How does a binder grip a surface made largely of charged and polar groups? This site on a DUF3221 domain-containing protein from Bacillaceae combines acidic strands, a stretch rich in basic residues, and a loop offering glycine, tyrosine and exposed backbone. A nanobody must make up for the water it displaces from each.

Target sequence: MRKMILLMTSISIFLVSCSGTKSFEGRISDIKKGYFEVDCSKEVLKDEKNSETAGYPCTVKLTDQTVFTDNHGKKLKARHFTTGLDIKVVLADRKKISKSKESRTVDASEIVLLN

Starting nanobody: QVQLVESGGGLVQAGGSLRLSCAASGRDEPFVAMGWFRQAPGKEREIVGAIIWLKGTTYYADSVRGRVTISRDYAQNTVYLQMNSLKPEDTAVYYCAASDHPGDSGYYRPEDYAYWGQGTQVTVSS

All structures and binding effects here are computed predictions rather than laboratory measurements. Numbering is sequential along each chain, with no antibody scheme, and all mutations are in the binder. The starting nanobody is the first lead.

## Trial 1: Position 102

If we introduce P to I at position 102, should we expect the binder to improve? No, expect a large decline. In CDR3, P102 rests against target Y56, whereas the variant cannot be placed reliably. Proline's ring may hold the loop in a useful shape.

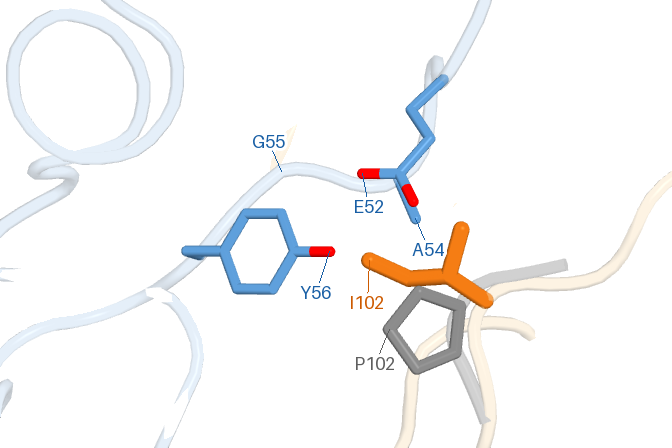
P to I at position 102, overlaid on the earlier pose near target Y56, with the old side chain gray, the new orange and target residues blue. Dashes in these pictures mark polar contacts in a single prediction; some don't hold up in repeat predictions, and the text doesn't count them.

## Trial 2: Positions 29, 30, 54, 107

With E to Q at position 29, P to A at 30, L to I at 54 and Y to S at 107, is predicted binding stronger or weaker? Stronger, and this variant becomes the current lead.

In CDR1, Q29 trades a salt bridge with target R104 for hydrogen bonds to target T59, T105 and the R104 backbone. An amide both donates and accepts, which suits threonine hydroxyls. A30 settles against target P57. In CDR2, I54 keeps leucine's packing on target D39, G55, Y56 and P57 and adds S29, while S107 in CDR3 gives up a faint contact with target A54.

The binder also shifts, bringing V32 onto target Y56, and I52 and K55 onto target G55. No mutation can take the credit alone.

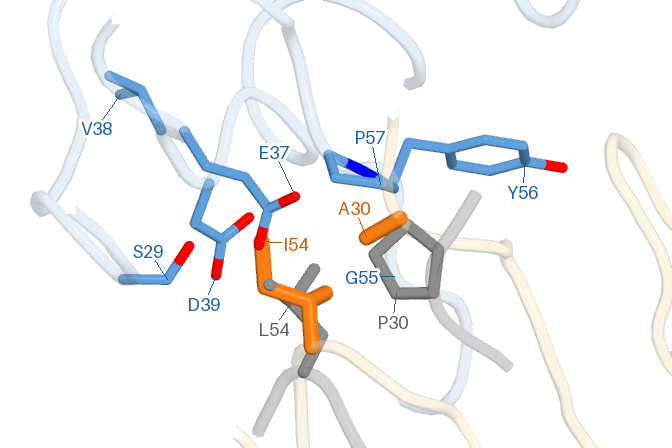
L to I at position 54 and P to A at 30, near target S29, D39 and P57.

## Trial 3: Positions 30, 52, 54, 57

Do A to N at position 30, I to W at 52, I to N at 54 and T to F at 57 undermine the current lead? Yes, predicted binding suffers badly. In the lead, A30, I52 and I54 lie along target G55 to P57, and T57 grazes target T53. No dependable complex emerges, perhaps because polar amides and bulky rings disrupt that close fit.

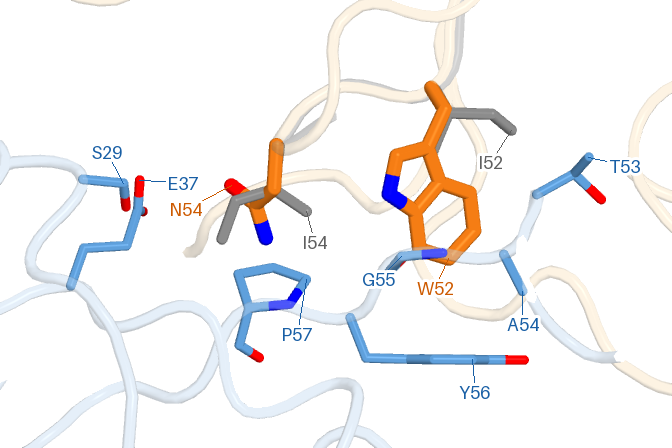
I to N at position 54 and I to W at 52, overlaid on the earlier pose near target G55 and Y56.

## Trial 4: Position 101

What happens to predicted affinity with H to G at position 101? It rises sharply, making this the current lead. Histidine only brushes target K99, and glycine only brushes target K99 and R104.

The gains lie elsewhere in CDR3: P102 packs against target S100, the G103 backbone hydrogen-bonds to target Y56, and S105 bonds to the backbone of target G55. Glycine's small size and backbone freedom probably let these neighbours settle into place.

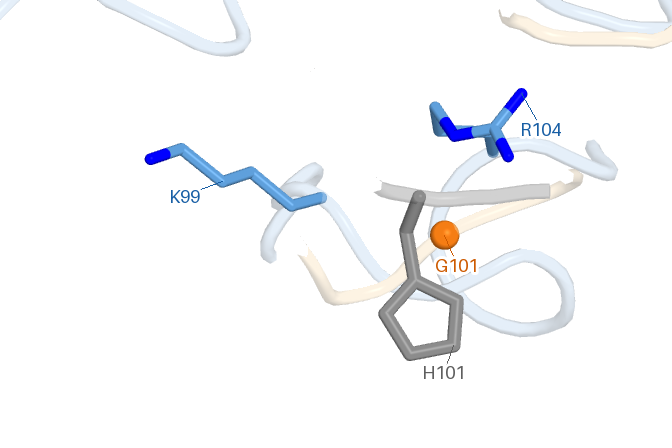
H to G at position 101, near target K99 and R104.

## Trial 5: Position 101

Does G to E at position 101 raise predicted binding? It doesn't; it lowers it, so G101 stays. Unlike glycine, E101 lies against target S100 and K101 and hydrogen-bonds to the latter's backbone. However, Q29 loses its packing against target T59, P102 leaves target S100, and G103 loses its bond to target Y56. The new contacts apparently cost more than they return.

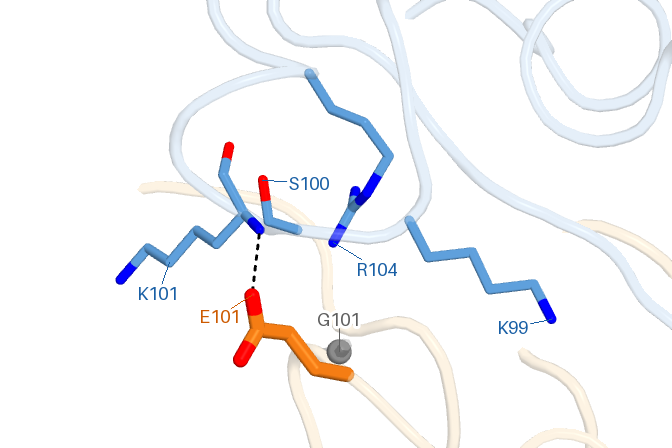
G to E at position 101, near target S100 and K101.

## Trial 6: Position 54

Should we expect improvement from I to G at position 54? No, expect a steep decline. I54 spans target S29, D39 and G55 to P57, and the glycine variant has no trustworthy placement. Removing the side chain probably leaves a gap between the target's strands and loop.

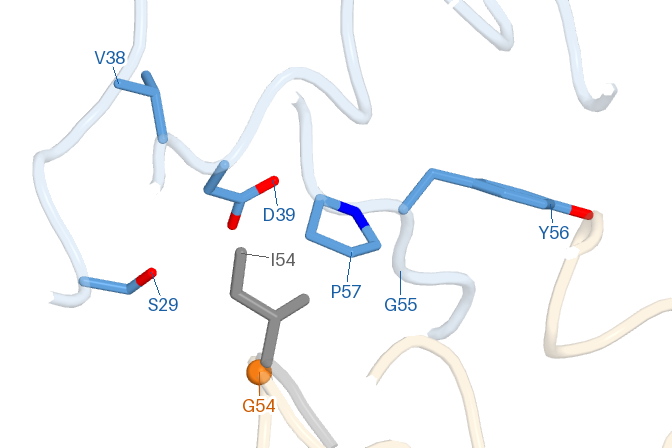
I to G at position 54, overlaid on the earlier pose near target S29, D39 and P57.

## Trial 7: Positions 30, 31, 32, 54

Take A to K at position 30, F to Y at 31, V to Y at 32 and I to M at 54: stronger or weaker? Far weaker, by prediction. In the lead, A30 meets target E37 and P57, F31 skims target P57, and V32 and I54 contact target Y56. Longer side chains may crowd this patch, although the variant's orientation is too uncertain to tell.

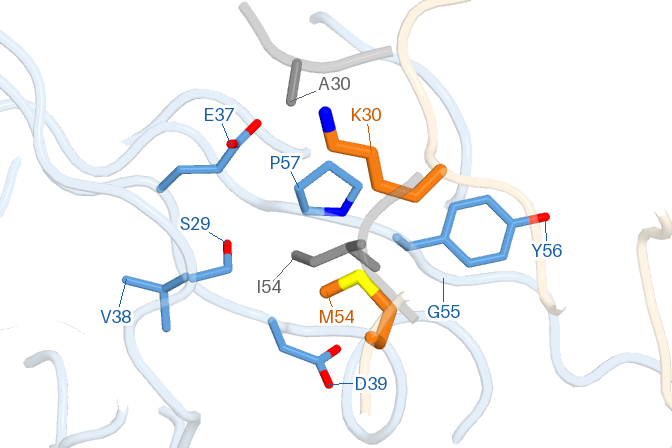
I to M at position 54 and A to K at 30, near target E37, D39 and P57.

## Trial 8: Positions 55, 57, 103, 115

Do K to Y at position 55, T to S at 57, G to Q at 103 and Y to M at 115 undermine the current lead? Yes, modelled binding drops greatly, with no clear bound arrangement. Tyrosine cannot replace K55's salt bridge to target D39, and Q103 may disturb the backbone bond to target Y56. T57 and Y115 have only marginal contacts to lose.

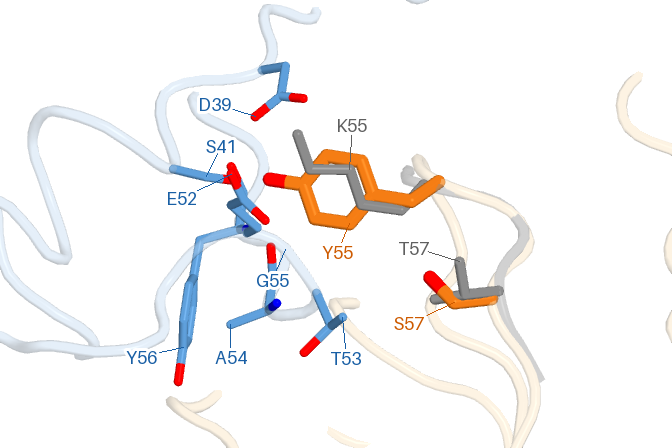
K to Y at position 55 and T to S at 57, overlaid on the earlier pose near target D39 and T53.

## Trial 9: Positions 29, 30, 54, 101

What happens to predicted affinity with Q to E at position 29, A to P at 30, I to V at 54 and G to Y at 101? It falls steeply. E29 lacks glutamine's bonds to target T59 and T105, and V54 no longer reaches target S29, though P30 preserves alanine's contacts.

Y101 leans on target K99, but G103 and S105 lose bonds to target Y56 and G55, respectively. Binder R27 also approaches target K101, a potentially repulsive pairing.

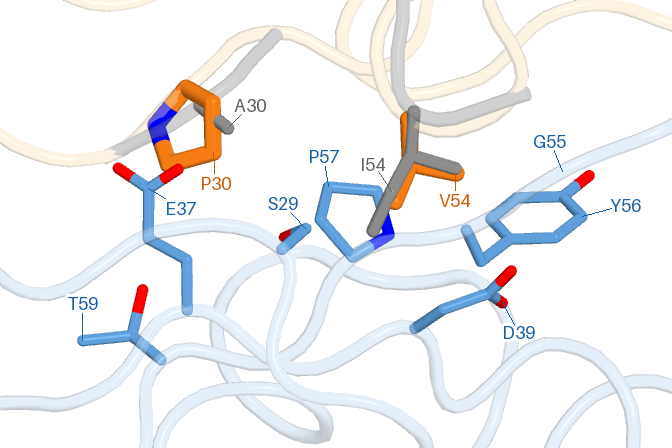
I to V at position 54 and A to P at 30, near target S29, E37 and P57.

## Trial 10: Position 102

Does P to V at position 102 raise predicted binding? It doesn't; it lowers it greatly. P102 sits against target S100, while the variant finds no convincing fit. Valine is similar in size, which suggests that proline's backbone constraint is what matters.

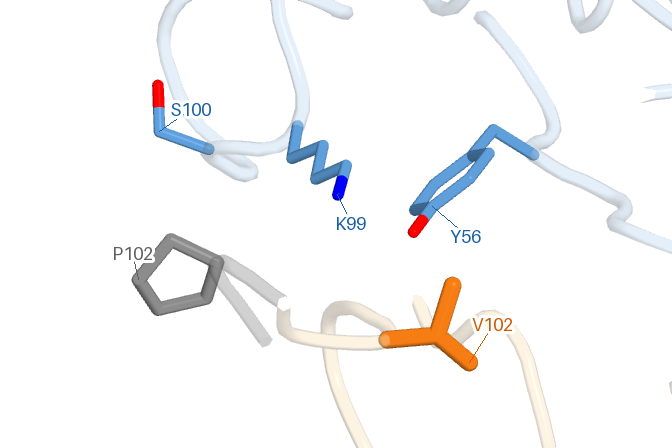
P to V at position 102, overlaid on the earlier pose near target Y56 and S100.

## Trial 11: Positions 32, 54, 104, 105

If we introduce V to L at position 32, I to Y at 54, D to Q at 104 and S to M at 105, should the binder improve? No, expect a large decline. The mutations remove the charge that pairs D104 with target K99 and the hydroxyl linking S105 to target G55. They also enlarge V32 and I54, which lie against target Y56. With the new geometry unresolved, any of these could contribute.

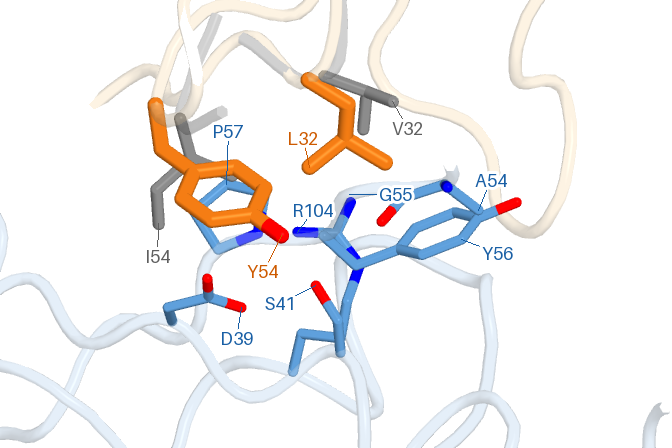
I to Y at position 54 and V to L at 32, overlaid on the earlier pose near target D39 and Y56.

## Trial 12: Positions 54, 100, 102, 115

With I to V at position 54, D to T at 100, P to S at 102 and Y to F at 115, is predicted binding stronger or weaker? Much weaker. V54 misses target S29, and neutral T100 loses aspartate's salt bridge to target K101. S102 still meets target S100, while F115 has no lasting contact. The binder shifts, and Q29 loses its bonds to target T59 and T105.

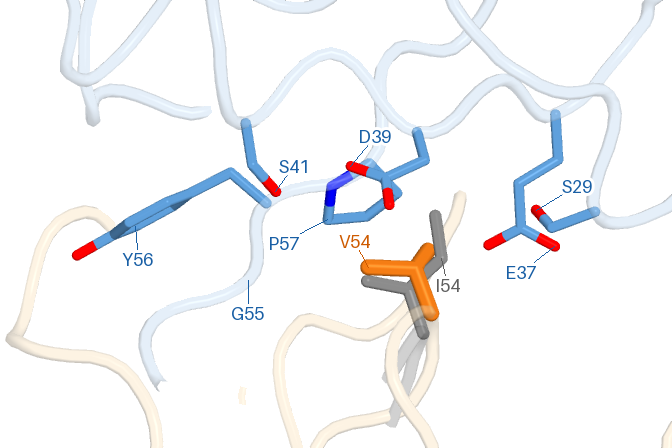
I to V at position 54, near target S29, D39 and P57.

## Trial 13: Positions 29, 30, 54, 102

Do Q to E at position 29, A to P at 30, I to L at 54 and P to I at 102 undermine the current lead? Yes, severely, in the prediction. P30 packs as alanine does, but E29 forfeits the bonds to the target threonines, L54 misses target S29 and P57, and I102 leaves target S100. S105 also loses its bonds to the target loop, and binder R27 nears the like-charged target K101.

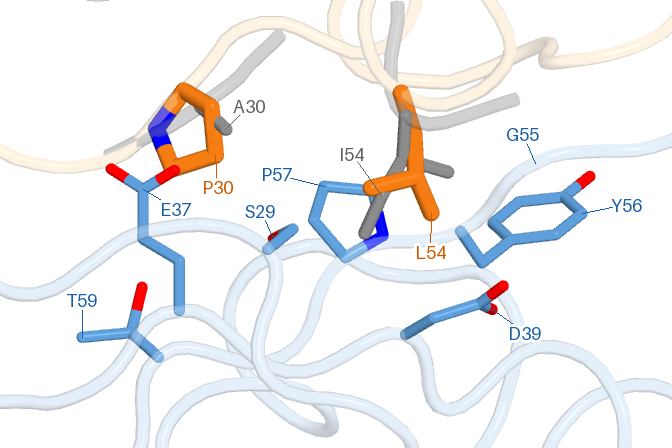
I to L at position 54 and A to P at 30, near target S29, E37 and P57.

## Trial 14: Position 55

What happens to predicted affinity with K to Q at position 55? It falls sharply. K55 forms a salt bridge with target D39 and lies against target G55, whereas the variant has no well-defined binding position. Glutamine is polar but shorter and neutral, so lysine's charge and reach probably matter.

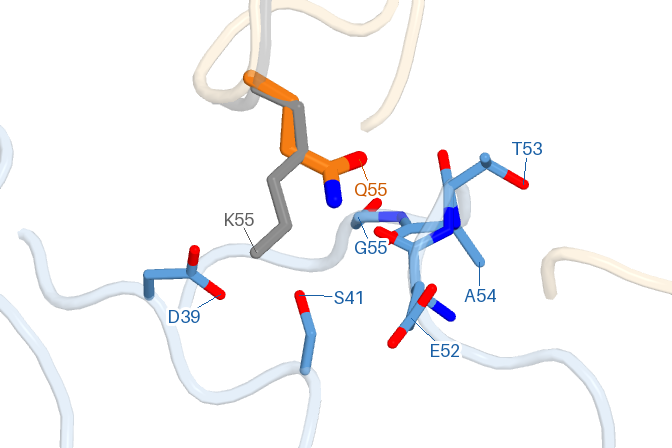
K to Q at position 55, overlaid on the earlier pose near target D39 and G55.

## Trial 15: Positions 28, 31, 104, 115

Do D to S at position 28, F to D at 31, D to S at 104 and Y to V at 115 raise predicted binding? They don't; they lower it greatly, leaving the complex uncertain. Of the original residues, only D104 has a substantial contact, its salt bridge to target K99. That loss may contribute, and replacing the aromatic residues could unsettle the binder's own loops.

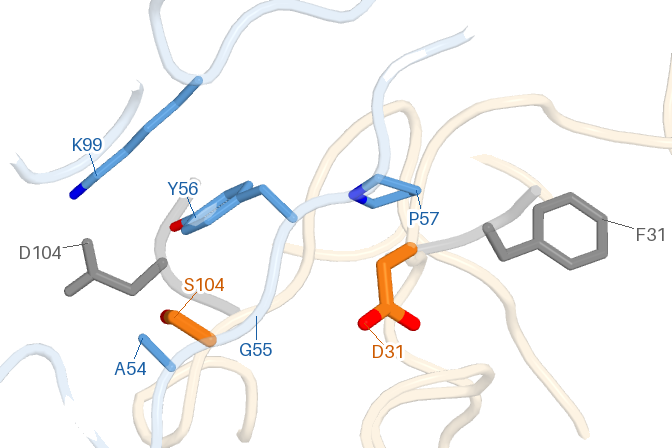
D to S at position 104 and F to D at 31, overlaid on the earlier pose near target P57 and K99.

## Trial 16: Position 100

Should we expect D to H at position 100 to improve the binder? No, expect a major decline. H100 keeps the packing against target K101 and its own backbone's bond to target R104, but loses the salt bridge to target K101. The binder shifts, and Q29, A30 and I52 lose packing contacts, suggesting that this charge pair helps align the whole interface.

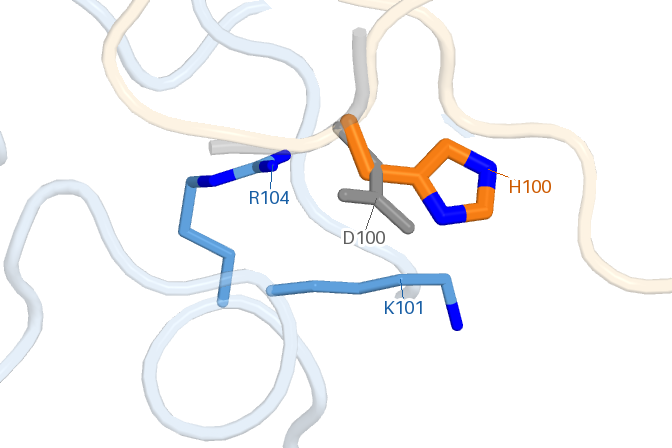
D to H at position 100, near target K101 and R104.

## Trial 17: Positions 52, 54, 102, 105

Take I to W at position 52, I to V at 54, P to V at 102 and S to P at 105: stronger or weaker? Binding is predicted to be far weaker. W52 exchanges target G55 for T53 and A54, and binder T57 gains a bond to the target T53 backbone. But V54 loses target S29, V102 loses target S100, and P105 lacks serine's hydrogen-bond donors for the target loop. The links from Q29, D100 and G103 to target T105, K101 and Y56, respectively, also lose their hydrogen bond or salt bridge.

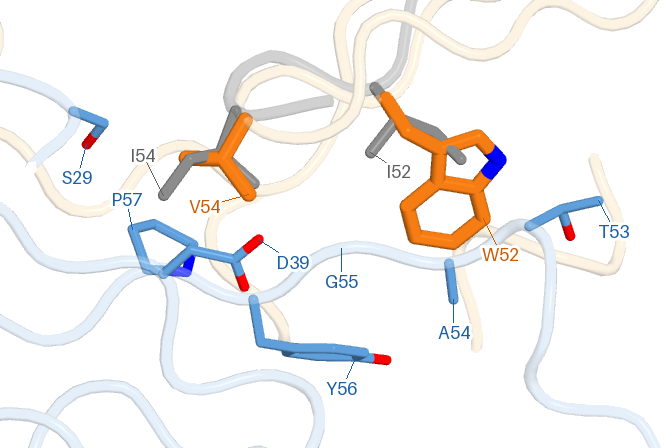
I to V at position 54 and I to W at 52, near target T53, A54 and G55.

## What this target wants

The best design comes from trial 4. It carries E to Q at position 29, P to A at 30, L to I at 54, H to G at 101 and Y to S at 107, and is predicted to bind far better than the start, with a confidently modelled interface.

Final nanobody: QVQLVESGGGLVQAGGSLRLSCAASGRDQAFVAMGWFRQAPGKEREIVGAIIWIKGTTYYADSVRGRVTISRDYAQNTVYLQMNSLKPEDTAVYYCAASDGPGDSGSYRPEDYAYWGQGTQVTVSS

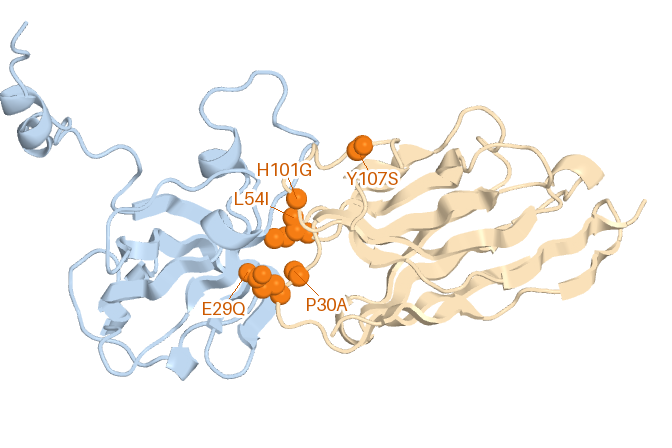
The final complex, with the target pale blue, the binder pale orange and side chains that differ from the start as orange spheres.

The predictions favor compact nonpolar side chains around target G55 to P57, centred on binder I54 and supported by A30, V32 and I52. Around these they favor complementary charges: K55 for target D39, D100 for target K101 and, on less direct evidence, D104 for target K99.

In CDR3, flexible G101 beside rigid P102 appears to position G103 and S105 for hydrogen bonds to the target loop. Q29 offers an amide to target T59 and T105, though it is never tested alone. Framework Y74, never mutated, bonds to target S29 and E37.

The predictions disfavor neutralizing the salt bridges, stripping the side chain from position 54, adding one at 101 or replacing P102. Combinations that add bulk against the target loop also fare poorly, even when they make new contacts.